Student: The target is the molybdopterin synthase sulfur carrier subunit: MRLTVQYYALYRERTGVRYDVFDLKEDSLVSDMLTAVRTRYPHLAPATVNILVAVNEEYADKHQPLSSGDSIALIPPVSGGS
The starting binder is a nanobody: QVQLVESGGGMVQPGGSLRLSCAASGFTISDSLMSWVRRAPGKGPEWVSTINARKGTTNYADSVKGRFTISRDNAKNTLYLQMNSLKPEDTALYYCAALNFSTGELHWGQGTQVTVSS
With each chain numbered sequentially, where is the site?

Tutor: Mostly in target loops: Tyr8 and Ala9, the region from Asn50 to Tyr59, and a largely nonpolar stretch around Ile75. All structures and binding effects here are computed, with no experimental test. Each mutant is built on and compared with the incumbent, the best design so far.

Student: Is Thr57Ser/Leu106Glu likely to gain or lose affinity?

Tutor: Likely to lose a great deal. Binder Thr57 originally touches target Glu58, and binder Leu106 meets target Ile75 and Pro76. A charge may suit that nonpolar patch poorly, but the mutant cannot be placed reliably.

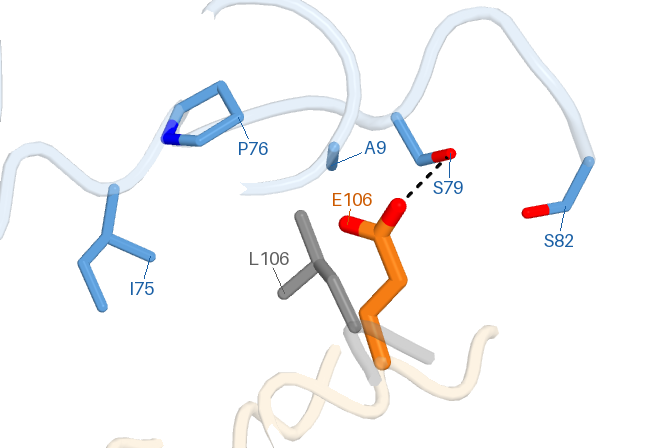
Leu106Glu, old side chain gray and new orange, with target Ile75, Pro76 and Ser79 in blue. Dashes in these pictures mark polar contacts in a single prediction; the text goes by what most predictions agree on, which may be fewer bonds.

Student: With Leu33Phe, would the binder hold on more firmly?

Tutor: Yes, far more firmly, by prediction. In CDR1, Leu33 has no consistent contact, whereas Phe33 reaches target Leu52, Tyr59 and Ile75, probably filling a hydrophobic gap. Binder Asn52 also gains a hydrogen bond to target Tyr59's backbone. This becomes the incumbent.

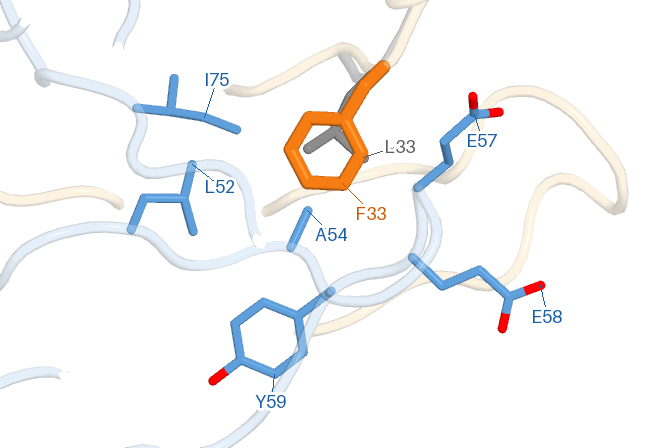
Leu33Phe with target Leu52, Tyr59 and Ile75.

Student: Does Ser35Met/Asn52His strengthen or weaken the complex?

Tutor: It weakens the modeled complex. Unlike serine, binder Met35 reaches target Leu52 and Ile75. Binder His52 touches target Glu57 and Glu58 but lacks the backbone hydrogen bond, and binder Phe33 leaves target Leu52 and Tyr59, perhaps through crowding.

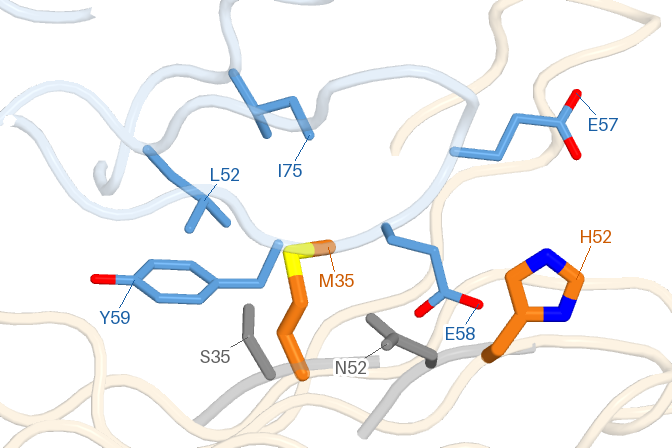
Ser35Met/Asn52His with target Leu52, Glu57, Glu58 and Ile75.

Student: Does Lys55Arg/Leu99Phe help or hurt?

Tutor: Neither, in the prediction. Binder Arg55 forms a salt bridge to target Glu58 that lysine lacks here, and binder Phe99 keeps leucine's contacts with target Tyr8 and Ile75. The pair brings no net benefit, so the incumbent stays.

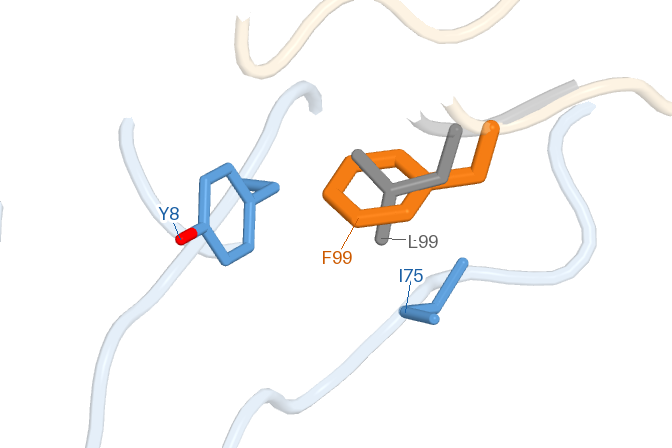
Leu99Phe with target Tyr8 and Ile75.

Student: Is affinity likely to rise or fall with Ser32Tyr/Leu99Phe?

Tutor: Neither; predicted affinity roughly holds. Binder position 32 has no lasting contact before or after, and Phe99 again covers the same target residues as leucine.

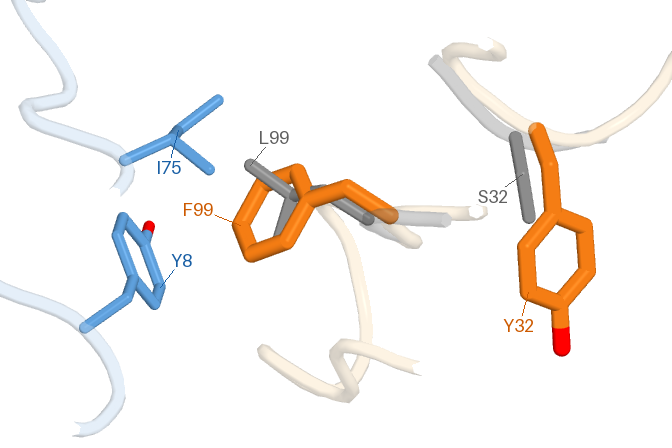
Ser32Tyr/Leu99Phe with target Tyr8 and Ile75.

Student: Would Ser32Tyr/Lys55Gly give a firmer hold?

Tutor: No, a looser one is expected. Neither position engages the target steadily in either form, yet binder Asn52 loses its hydrogen bond and binder Phe33 leaves target Ile75. Glycine might make CDR2 too flexible.

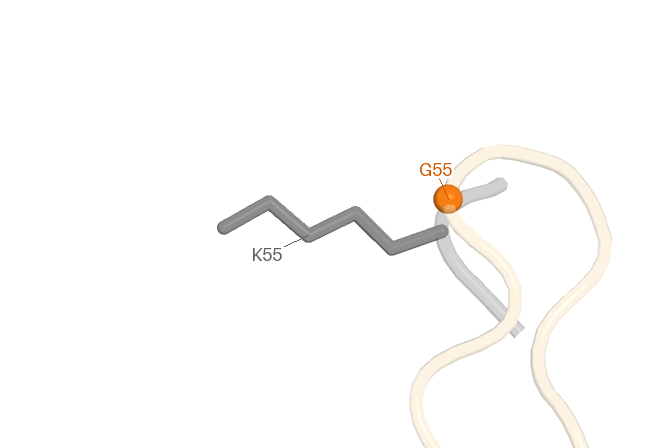
Lys55Gly, with no target residue near enough to draw.

Student: Is the complex stronger or weaker with Asn52Tyr/Phe101Tyr?

Tutor: Much weaker, as modeled. In the incumbent, Asn52 lies against target Glu58 while making its hydrogen bond, and binder Phe101 meets target Ala54, Glu57 and Ala73. The larger replacements may not fit, though no trustworthy arrangement emerges to show it.

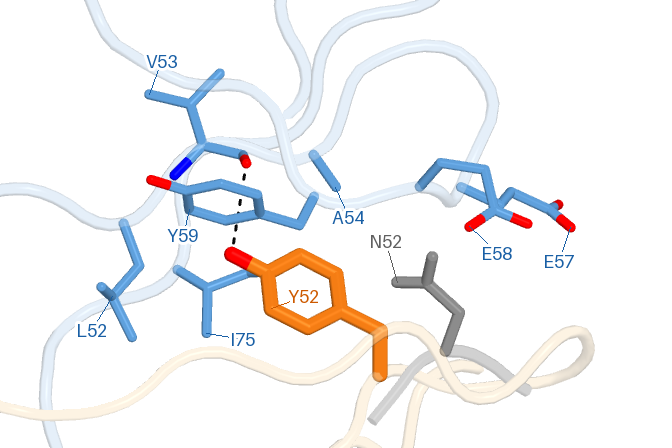
Asn52Tyr with target Glu57, Glu58 and Tyr59.

Student: Does Asn59Gln/Leu106Val help or hurt?

Tutor: It hurts predicted binding badly. Binder Gln59 keeps asparagine's contact with target Tyr59 and adds a hydrogen bond to its backbone. However, the shorter binder Val106 trades target Ile75 and Pro76 for Tyr8, and binder Phe33 and Thr50 leave target Leu52. Lost nonpolar packing plausibly outweighs the new bond.

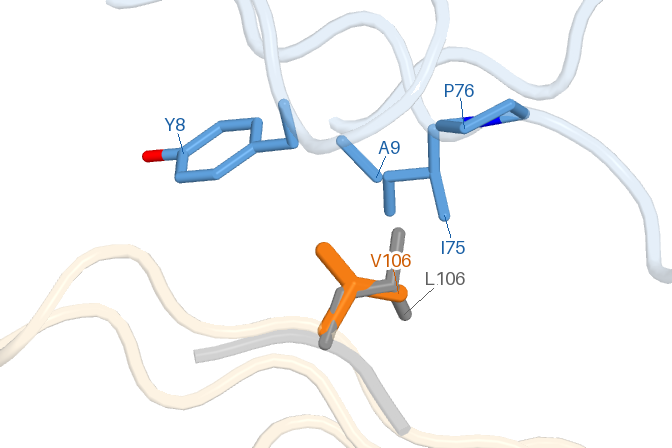
Leu106Val with target Tyr8, Ile75 and Pro76.

Student: Should Asn52Gly/Leu106Glu gain or lose affinity?

Tutor: It is expected to lose heavily. Binder Gly52 only grazes target Glu57 and Glu58, without asparagine's hydrogen bond. Binder Glu106 gives up target Ile75 and Pro76 to touch Ala9 and bond to its backbone. Either change could be responsible.

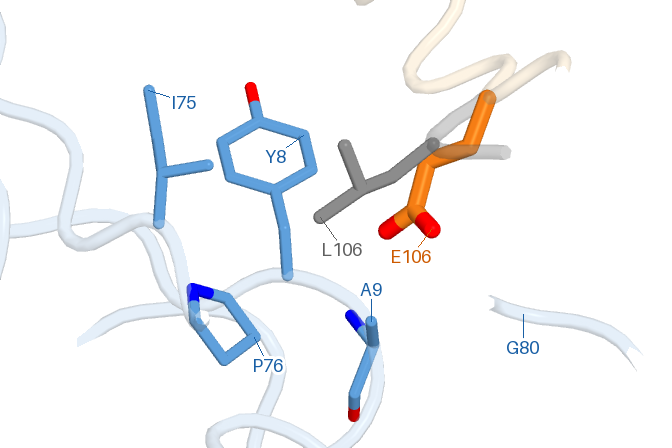
Leu106Glu with target Ala9, Ile75 and Pro76.

Student: Would Asn52Gly alone hold the target more firmly?

Tutor: No, far less firmly in the model. Removing this side chain sacrifices packing against target Glu58 and the bond to target Tyr59. Binder Phe33 and Lys55 pick up contacts with Glu58, apparently without compensating. This mutant isolates the asparagine's importance.

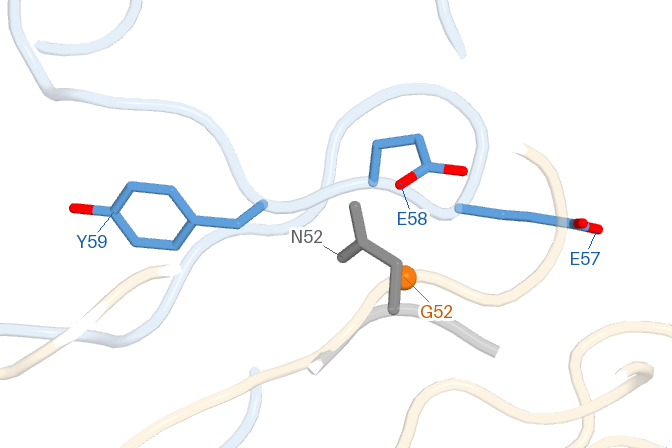
Asn52Gly with target Glu57, Glu58 and Tyr59.

Student: Does Asn52Ile/Leu106Phe strengthen or weaken the complex?

Tutor: It is predicted to weaken it greatly, leaving no dependable bound structure. Isoleucine cannot supply asparagine's side-chain hydrogen bonding, and phenylalanine may be too bulky for leucine's place beside target Ile75 and Pro76.

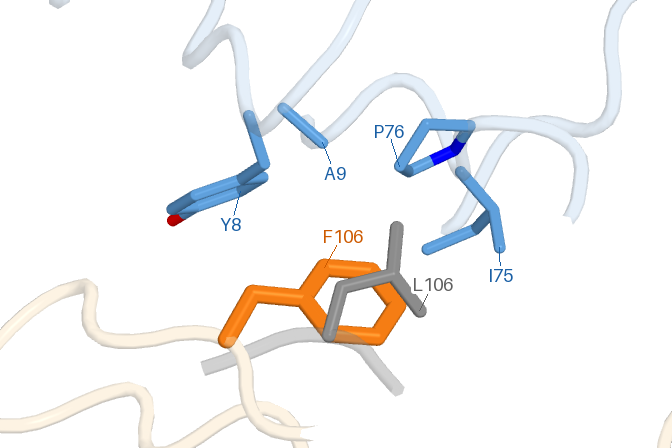
Leu106Phe with target Tyr8, Ala9, Ile75 and Pro76.

Student: Does Leu99Phe/Leu106Pro help or hurt?

Tutor: It helps predicted binding. In CDR3, Phe99 retains target Tyr8 and Ile75 and adds Pro76, while binder Pro106 keeps target Pro76 and exchanges Ile75 for Ala9. Binder Val37 and Tyr95 gain target Val78, although binder Pro45 loses it. Earlier pairs containing Phe99 are neutral, so proline may shape the loop to suit the ring, but neither change is isolated. Both enter the incumbent.

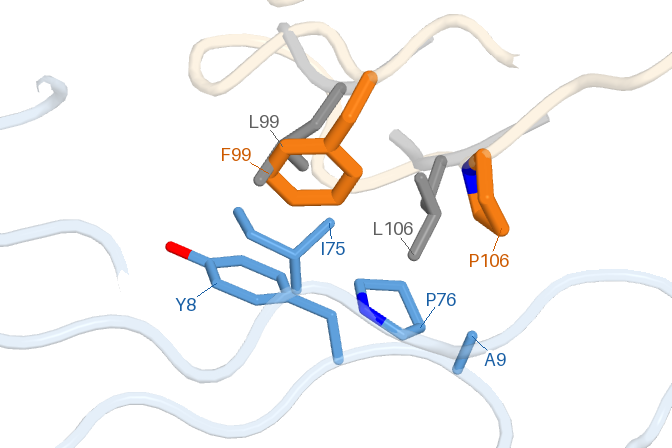
Leu99Phe/Leu106Pro with target Tyr8, Ala9, Ile75 and Pro76.

Student: Is Thr50Trp/Phe99Ile likely to gain or lose affinity?

Tutor: A large loss is predicted. Binder Trp50 keeps threonine's contact with target Leu52 and adds Tyr59, but binder Ile99 loses target Tyr8 and Pro76 and scarcely reaches Ile75. The binder also shifts, perhaps from added bulk at one position and a missing ring at the other.

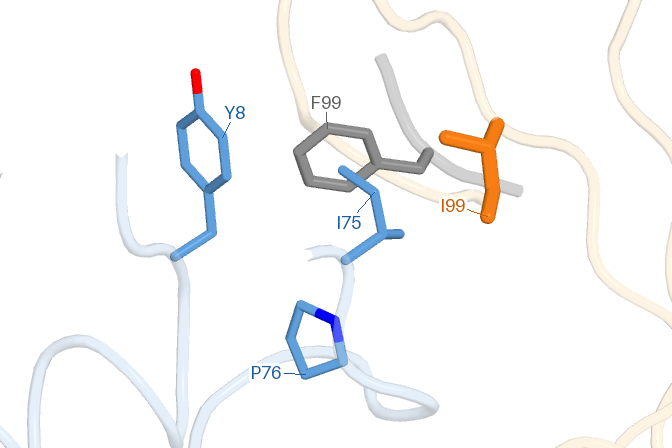
Phe99Ile with target Tyr8, Ile75 and Pro76.

Student: With Ser32Tyr/Lys55Arg, would the grip be firmer?

Tutor: Yes, the computed grip is firmer. Binder Tyr32, like serine, makes no stable contact. By now binder Lys55 has a salt bridge to target Glu58, which Arg55 merely brushes. The contacts do not explain the gain, but this becomes the incumbent.

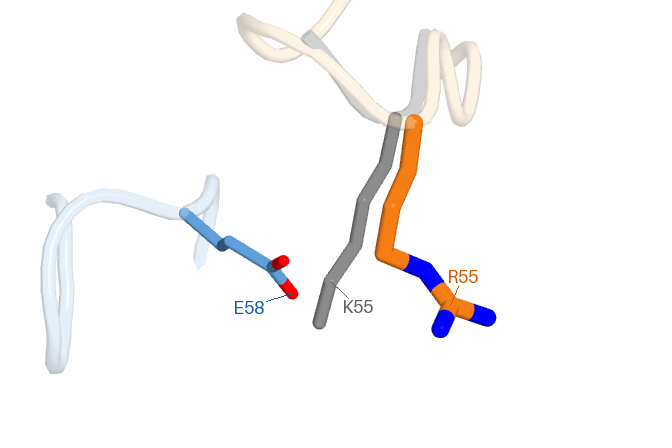
Lys55Arg with target Glu58.

Student: Does Asn52Asp/Arg55Thr make the complex stronger or weaker?

Tutor: Far weaker, by prediction, with no credible placement. Aspartate puts a negative charge where binder Asn52 meets target Glu58 and Tyr59, while threonine removes a positive charge near that glutamate. Repulsion is a reasonable guess.

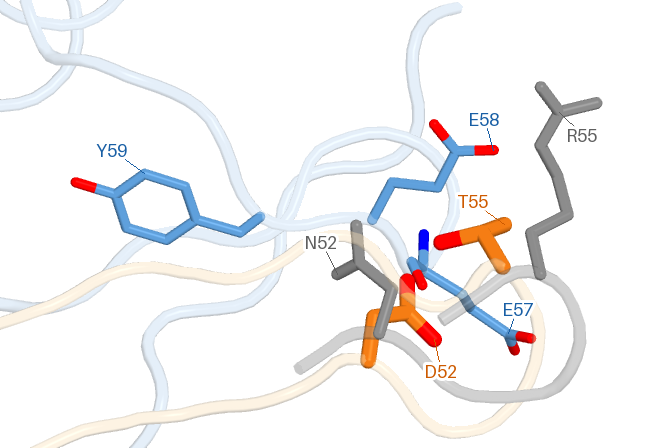
Asn52Asp/Arg55Thr with target Glu57, Glu58 and Tyr59.

Student: Does Asn59Gln/Phe99Met help or hurt?

Tutor: It hurts modeled binding severely. Binder Gln59 again adds a bond to target Tyr59's backbone, but binder Met99 keeps only target Tyr8, losing Ile75 and Pro76. As in the other Gln59 mutant, binder Phe33 and Thr50 leave target Leu52, so glutamine may share the blame.

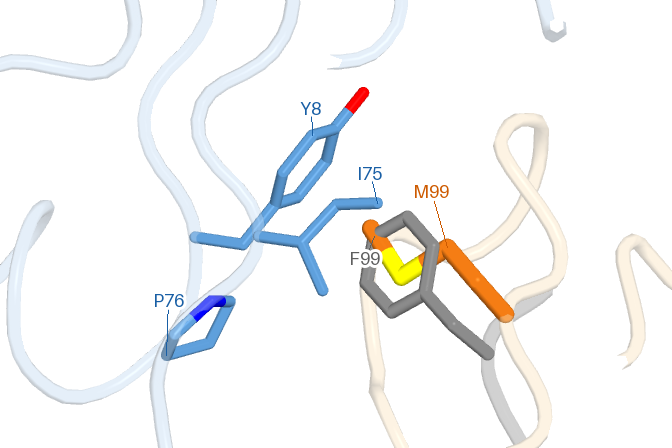
Phe99Met with target Tyr8, Ile75 and Pro76.

Student: Which design is best overall?

Tutor: The one carrying Ser32Tyr/Leu33Phe/Lys55Arg/Leu99Phe/Leu106Pro, predicted to bind far better than the start, with a confidently modeled interface: QVQLVESGGGMVQPGGSLRLSCAASGFTISDYFMSWVRRAPGKGPEWVSTINARRGTTNYADSVKGRFTISRDNAKNTLYLQMNSLKPEDTALYYCAAFNFSTGEPHWGQGTQVTVSS

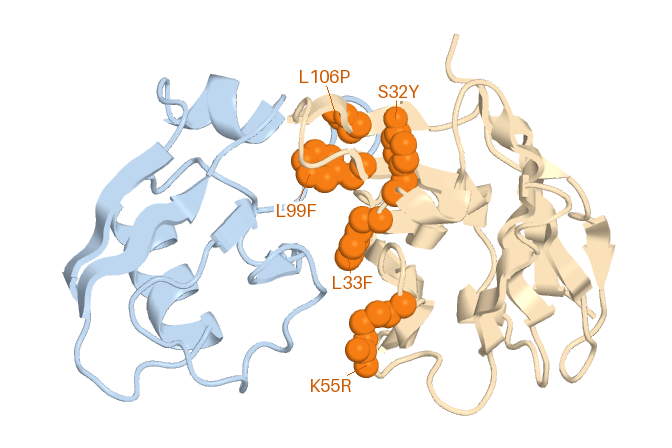
The final complex, target pale blue and binder pale orange, with changed side chains as orange spheres.

Student: What does this target want from a binder?

Tutor: The predictions favor aromatic packing around a well-placed hydrogen bond. Binder Phe33 and Trp47 cover target Leu52 and Tyr59, while the small, neutral amide of binder Asn52 suits the backbone at target Tyr59. Binder Phe99 spans target Tyr8, Ile75 and Pro76 when paired with a compact proline at 106, and binder Phe101 rests against target Ala54, Glu57, Ala73 and Ile75. The binder's framework contributes too: Val37, Tyr95 and Trp108 surround target Val78, and binder Arg39 hydrogen-bonds to target Val78 and Ser79. Binder Tyr32 and Arg55 are favored together, for unclear reasons.

Above all, the predictions argue against replacing binder Asn52. On the weaker evidence of paired changes, they also disfavor glutamate, valine or phenylalanine at binder position 106, losing the ring at 99, and gaining a hydrogen bond at 59 at the expense of nonpolar packing.